Side-chain swaps in a minibinder against a RuvB winged helix domain

The surface covered by the binder was formed by helices of the target and an adjoining loop, with hydrophobic side chains lying beside polar groups. The target was a RuvB C-terminal winged helix domain-containing protein, and the binder was an 81-residue helical minibinder. All structures and changes in binding described here were computed rather than measured.

Target sequence: MITQDIAGAALAVYEVDSRGLDRLDRAVLEALLKLFGGGPVGLSTLAVAVGEERETVEEVAEPFLVREGLLARTPRGRVATPAAWAHLGLTPPRPGTSGNGQGDLFGA

Starting binder sequence: SPIPGETLAEAEARGVRIAELGEEVIANPKNYSMKELKRVLKELIDIYIELRRMGSKDHALLDRLLRDIQALARVVDAADQ

This is the structural model for those sequences.
């Protein structure tokens, strides 16, 4: 049995998952997958979703997620990779069941 | 954000009101500032997540909220270009 103070401090310092995602990283990825079906979605929308400034998402979380192969930038916005779905143990939605197909097909 | 002491039924009623607000701004985006659009988007996201966490069985409301989130996100993202 470890003491609350020691265990709590260790978990707070190393509160990352098996691929090194901290709370912000996981929040961005979860928003992308659970709210936006893996994208594409814009930086401002992701920032709103996780309650952070655009700069924090763009400069802190996004570079790590891109480097780890979990998120890609595309001309239409940010999209999740197959590895992202696998990491969260989620199944990608079937085409046409997650949102408006016209908007998804013709994004910027 | 969760409201302390809110029941599931109260949260679902609040979810309906937030969905109505979302649909108003989606239909009339030019009447609202970008800051207002983003605030409503956050309210939609927050109530959707809360209802999912509380185990809501109102699937029609959950689907409505998710559609509204995605529609308003497209409005916000388009203005951000």
């Amino acid at each position: 049995m470890i003491t609350q103070d020691i265990a709590g401090a260790a978990l707070a310092v190393y509160e990352v998952d098996s691929r090194g995602l901290d709370r912000l990283d996981r929040a961005v990825l979860e928003a992308l997958l659970k709210l936006f079906g893996g994208g594409p979605v814009g930086l401002s929308t992701l920032a709103v979703a996780v309650g952070e400034e655009r700069e924090t998402v763009e400069e802190v979380a996004e570079p790590f997620l891109v480097r780890e192969g979990l998120l890609a930038r595309t001309p239409r916005g940010r999209v999740a990779t197959p590895a992202a779905w696998a990491h969260l143990g989620l199944t990608p939605p079937r085409p046409g069941t997650s949102g408006n197909g016209q908007g998804d097909l013709f994004g910027a | 954000s969760p409201i302390p002491g809110e029941t599931l039924a109260e949260a679902e009623a609040r979810g309906v009101r937030i969905a109505e607000l979302g649909e108003e701004v989606i239909a009339n985006p030019k009447n609202y500032s970008m800051k207002e659009l983003k605030r409503v988007l956050k309210e939609l996201i927050d109530i959707y997540i809360e209802l999912r966490r509380m185990g809501s069985k109102d699937h029609a409301l959950l689907d409505r909220l998710l559609r509204d989130i995605q529609a308003l996100a497209r409005v916000v993202d388009a203005a951000d270009q």

Each mutant was made from the best design so far and compared with it. Swaps always refer to the binder.

The model indicated that A73K with D80E greatly weakened the interface. On binder helix 3, A73 had packed against target F36 and T45, while D80 had hydrogen-bonded to target S44 and formed a salt bridge with R54. The mutant could not be placed confidently, and the pairing left the responsible swap unclear.

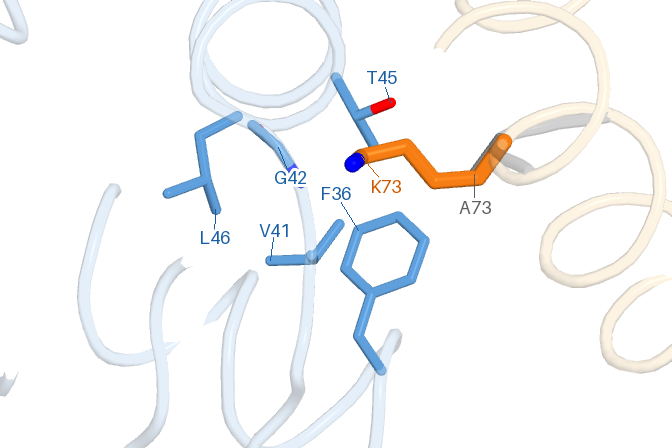
A73K overlaid on the earlier pose near target F36 and T45, with the old side chain gray, the new one orange and target residues blue. Each close-up shows one of several predicted models, with close polar atoms joined by dashes; a bond that most other predictions lack is treated as absent in the text.

With Q70M, the starting design was predicted to remain by far the better binder. Q70, on helix 3, had hydrogen-bonded to the backbone of target L35. Methionine cannot donate such a bond, which may explain why no reliable binding arrangement emerged.

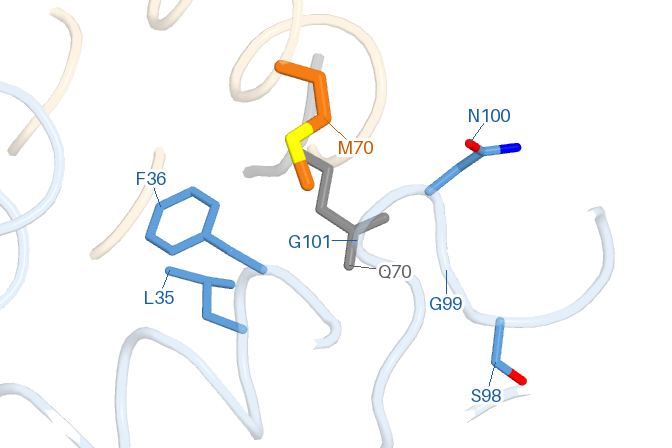
Q70M beside target L35 and F36.

A73K alone amounted to a large downgrade in predicted binding. The close fit of alanine against target F36 and T45 gave way to an uncertain complex, probably because a long, charged side chain had no room there. This swap would have sufficed to account for the earlier paired result.

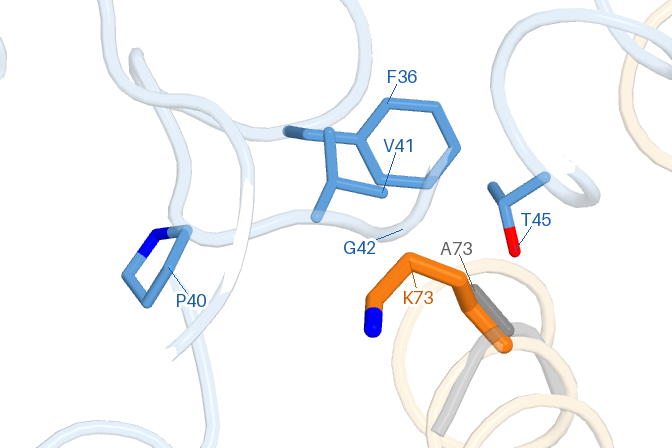
A73K overlaid on the earlier pose near target F36, V41 and T45.

D80I was judged a large loss for modelled binding. Isoleucine could reproduce neither the aspartate's hydrogen bond to target S44 nor its salt bridge with R54, and the mutant's position on the target was unresolved. This edge of the site appeared to call for a polar partner.

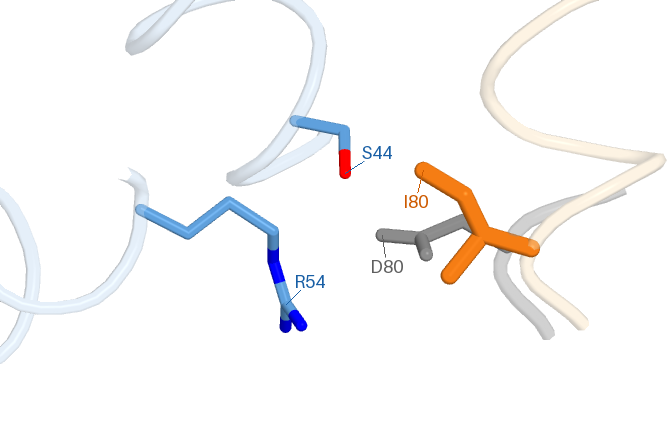
D80I overlaid on the earlier pose near target S44 and R54.

According to the model, L41N severely weakened the interface. L41, on binder helix 2, had packed against target T45 and V48, whereas the mutant yielded no trustworthy complex. Asparagine presumably removed hydrophobic packing and put an amide where it was poorly satisfied.

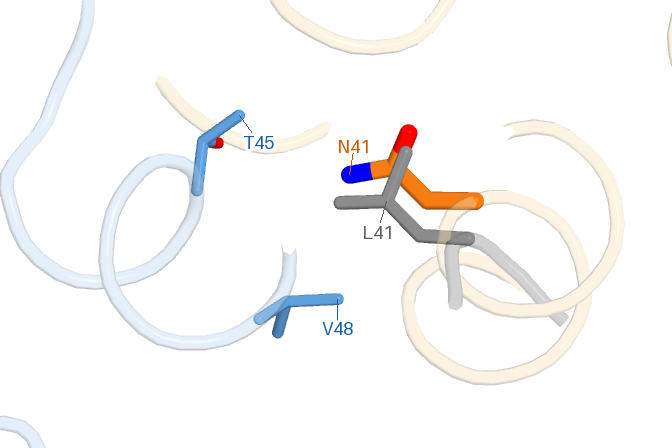
L41N beside target T45 and V48.

Adopting D77N was expected to leave the starting design well ahead. D77, on helix 3, had hydrogen-bonded to target T45 and the backbone of G42 in the loop. Although asparagine is nearly the same size, the mutant could not be docked with confidence, suggesting a need for the charged carboxylate as an acceptor.

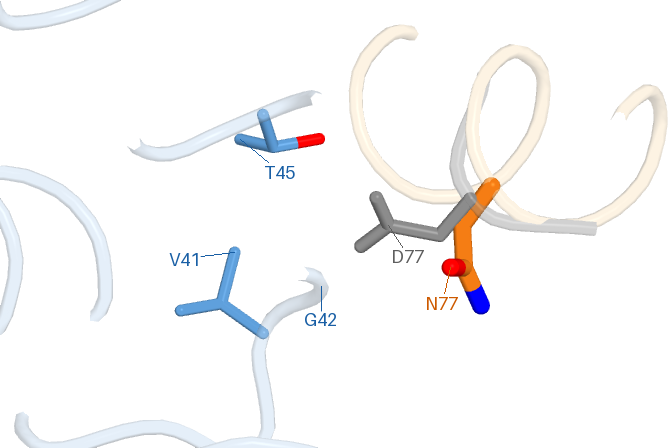
D77N overlaid on the earlier pose near target G42 and T45.

K38H with K42N counted as an upgrade to predicted binding, and both swaps were carried forward. On helix 2, H38 packed against target V48 as the lysine had. K42 had grazed target V48 and G51, and N42 grazed only V48. Such similar contacts did not explain the gain or assign it to either swap.

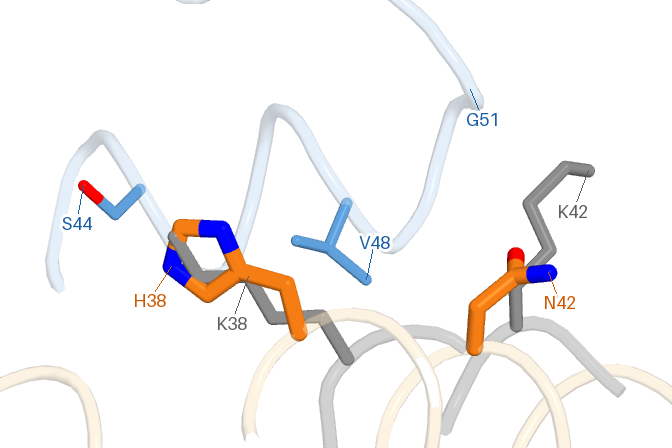
K38H and K42N near target S44, V48 and G51.

A73L was a large loss for computed binding. Alanine's packing against target F36 and T45 again gave way to a poorly defined complex. Because leucine is uncharged, its agreement with the lysine result pointed to bulk as the likely problem.

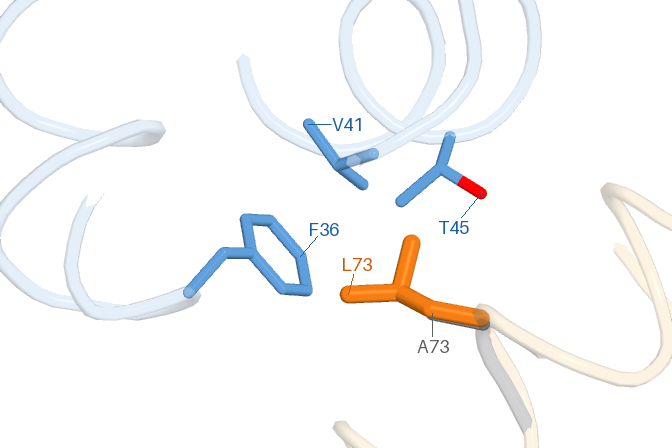
A73L overlaid on the earlier pose near target F36, V41 and T45.

The model found that H38L with L66H strengthened the interface, and this mutant became the best design so far. L38 kept the contact with target V48 and extended it to S44, while binder N42 also settled against V48. On helix 3, H66 retained the leucine's packing on target L35 and added hydrogen bonds to the backbone of K34 and L35. Better nonpolar coverage and new backbone bonding were both plausible contributors, but they were not separated.

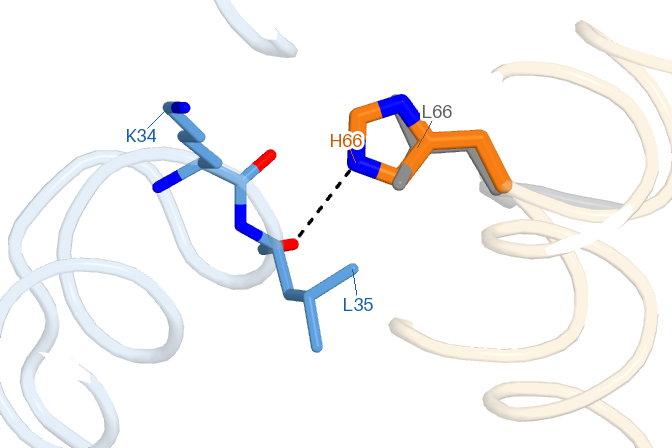
L66H beside target K34 and L35.

Against L38Y with L41M, the best design so far was predicted to be much the stronger binder. M41 still packed on target T45 and V48, but Y38 kept only V48 and lost S44, and binder N42 lost its packing on V48. Binder A73 gained a backbone hydrogen bond to target T45 and D80 gained packing on S44, evidently without compensating. Either swap may have disturbed the seating of helix 2.

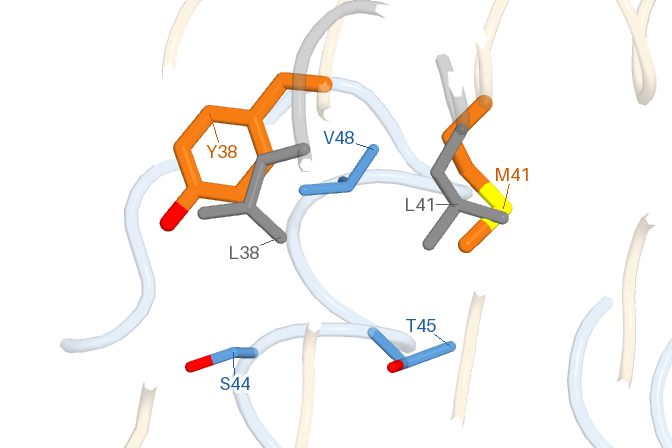
L41M and L38Y near target S44, T45 and V48.

Q70L with D80G represented a steep downgrade to modelled binding. L70 packed on target F36 in place of the glutamine's hydrogen bond to the L35 backbone. G80 made no steady contact, giving up target S44 and R54. Nonpolar packing seemed a poor exchange for these polar links, although the share of each swap was unknown.

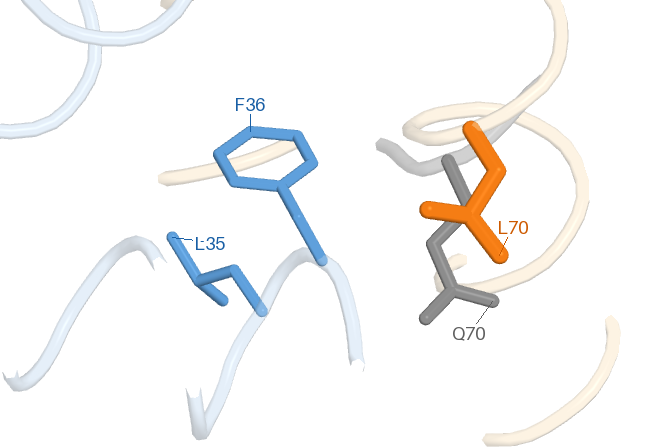
Q70L beside target L35 and F36.

Y48M with D63S was assessed as a large loss for predicted binding. Y48, on helix 2, had packed against target L35, which M48 only brushed. Position 63 on helix 3 had no steady target contact before or after. Losing the broad aromatic ring was the more visible explanation, but an indirect effect of D63S could not be excluded.

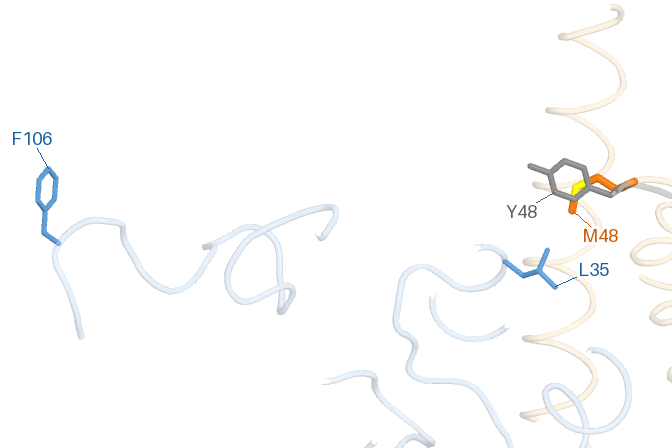
Y48M near target L35 and F106.

In the model, N42K strengthened the interface, and this return to the starting residue was carried forward. Both side chains packed on target V48, so the contacts offered no clear reason. Lysine's longer aliphatic stem may have covered the valine better, and it generally suits a helix better than asparagine does.

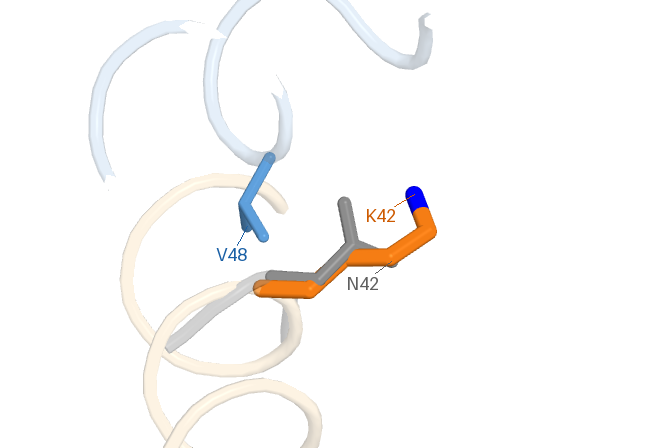
N42K beside target V48.

Introducing L41F was expected to leave the best design so far ahead by a wide margin. F41 kept the leucine's contacts with target T45 and V48 and also reached F36. However, binder L38 lost target S44, and binder I69 lost target F36. The larger ring apparently gained its contact at the expense of its neighbours.

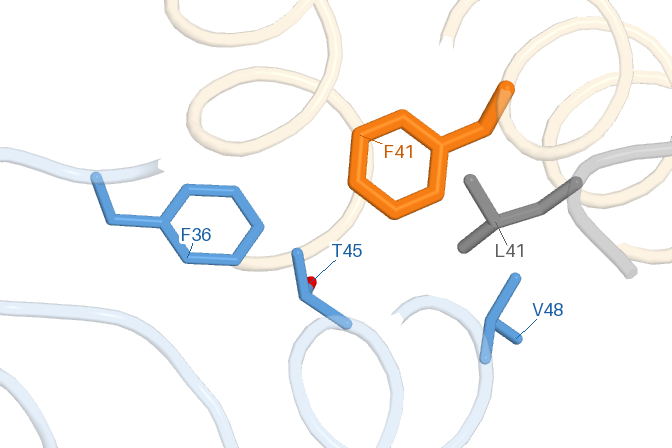
L41F among target F36, T45 and V48.

H66F with V75I came out as a major downgrade to computed binding. F66 packed on target L35 and N100 but lacked the histidine's hydrogen bond to the L35 backbone, and binder A73 lost its packing on target F36. Position 75 on helix 3 made no steady target contact with either side chain, making H66F the likelier, though unproven, cause.

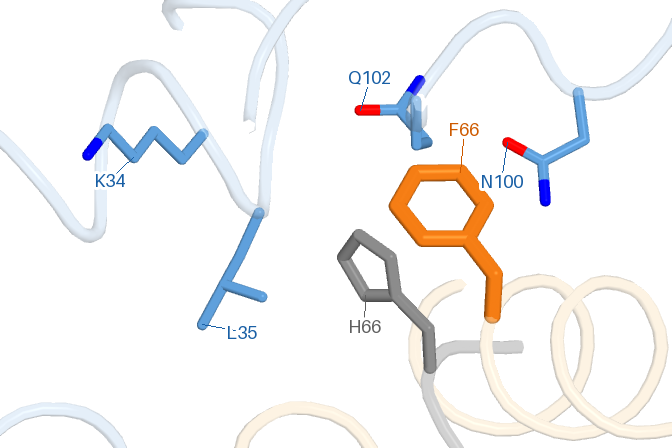
H66F near target K34, L35 and N100.

D80E alone was essentially a non-event for predicted binding and was not retained. In the best design so far, D80 showed only its hydrogen bond to target S44. E80 kept that bond and formed a salt bridge with target R54. The position seemed to tolerate either acid, perhaps because an exposed salt bridge added little.

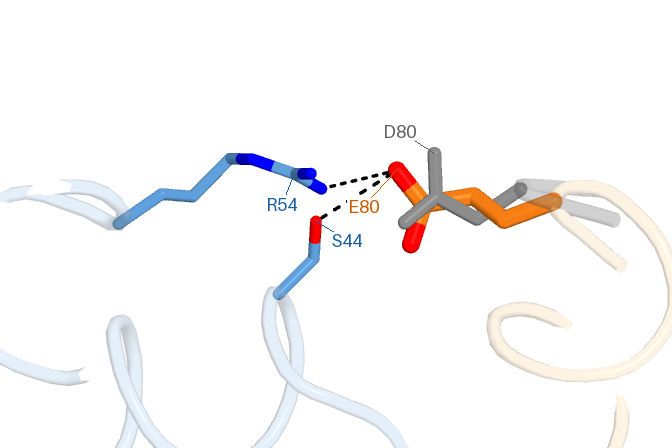
D80E beside target S44 and R54.

The model suggested that H66Y with D77E weakened the interface considerably. Y66 lost the hydrogen bond to the target L35 backbone and only skimmed L35, F36, G99 and N100. E77 preserved the aspartate's bonds to target G42 and T45 and added packing on G42. Elsewhere, binder L38 lost target S44 and binder A73 lost target F36, so either larger side chain may have shifted the fit.

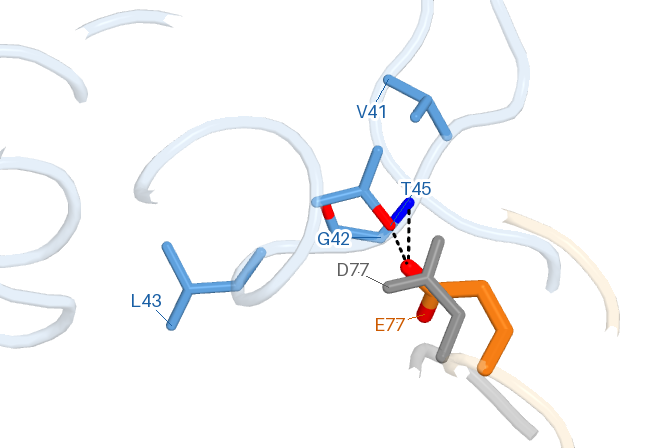
D77E beside target V41, G42 and T45.

With I45V and D77Y, the best design so far was predicted to remain far superior. I45, on helix 2, had packed against target L35 and A49, and D77 had bonded to target G42 and T45. No dependable complex was obtained. Valine may have left a gap and tyrosine may have crowded the loop while removing the carboxylate, but neither was tested alone.

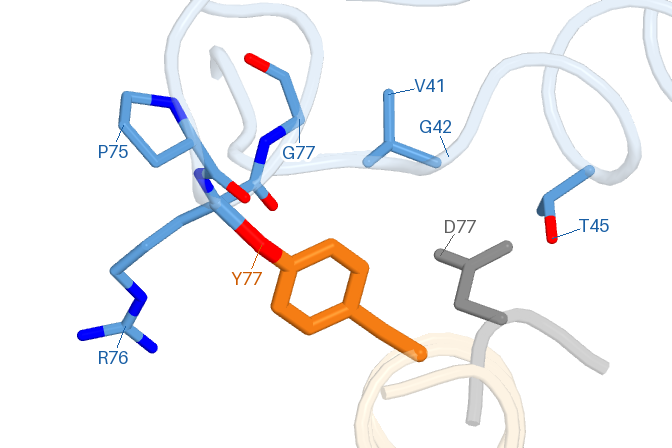
D77Y overlaid on the earlier pose near target V41, G42 and T45.

H66L with A73G amounted to a downgrade in modelled binding, though a less severe one than the other losses. L66 packed on target L35 without the histidine's backbone hydrogen bond. G73 lost alanine's packing on target F36 but made a backbone hydrogen bond to T45. The missing bond at 66, the missing methyl group at 73 or glycine's flexibility could each have contributed.

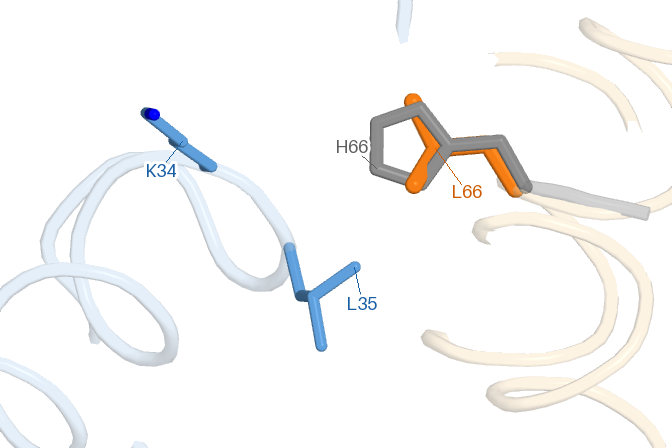
H66L beside target K34 and L35.

The best design overall was the one reached with N42K. It differed from the start only by K38L and L66H, had a confidently modelled interface, and was predicted to bind far better.

Final binder sequence: SPIPGETLAEAEARGVRIAELGEEVIANPKNYSMKELLRVLKELIDIYIELRRMGSKDHALLDRLHRDIQALARVVDAADQ

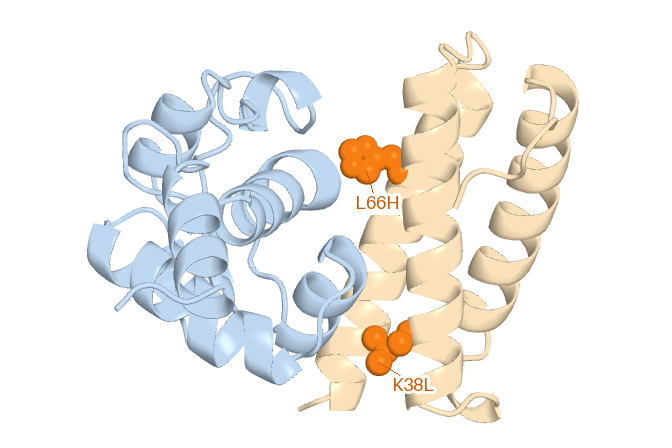
The whole final complex, with the target pale blue, the binder pale orange and side chains that differ from the start as orange spheres.

The predictions favored a closely fitted hydrophobic core over target L35, F36, T45, V48 and A49. On binder helix 2, this meant leucine at 41, where both a polar and a larger aromatic side chain fared badly, and lysine rather than asparagine at 42. L38, I45 and Y48 completed that face, although they were changed only in paired swaps. On helix 3, A73 and the unvaried I69 lay against target F36, and position 73 appeared to need a small side chain.

Around this core, the predictions favored polar partners: H66 and Q70 for the backbone of target L35, D77 for target G42 and T45, and either acid at 80 for target S44. The evidence for histidine at 66 came only from paired swaps. The changes to avoid were added bulk at 41 or 73, removal of the charge at 77, nonpolar replacements at 70 or 80 and, less certainly, larger aromatic rings at 38 or 66.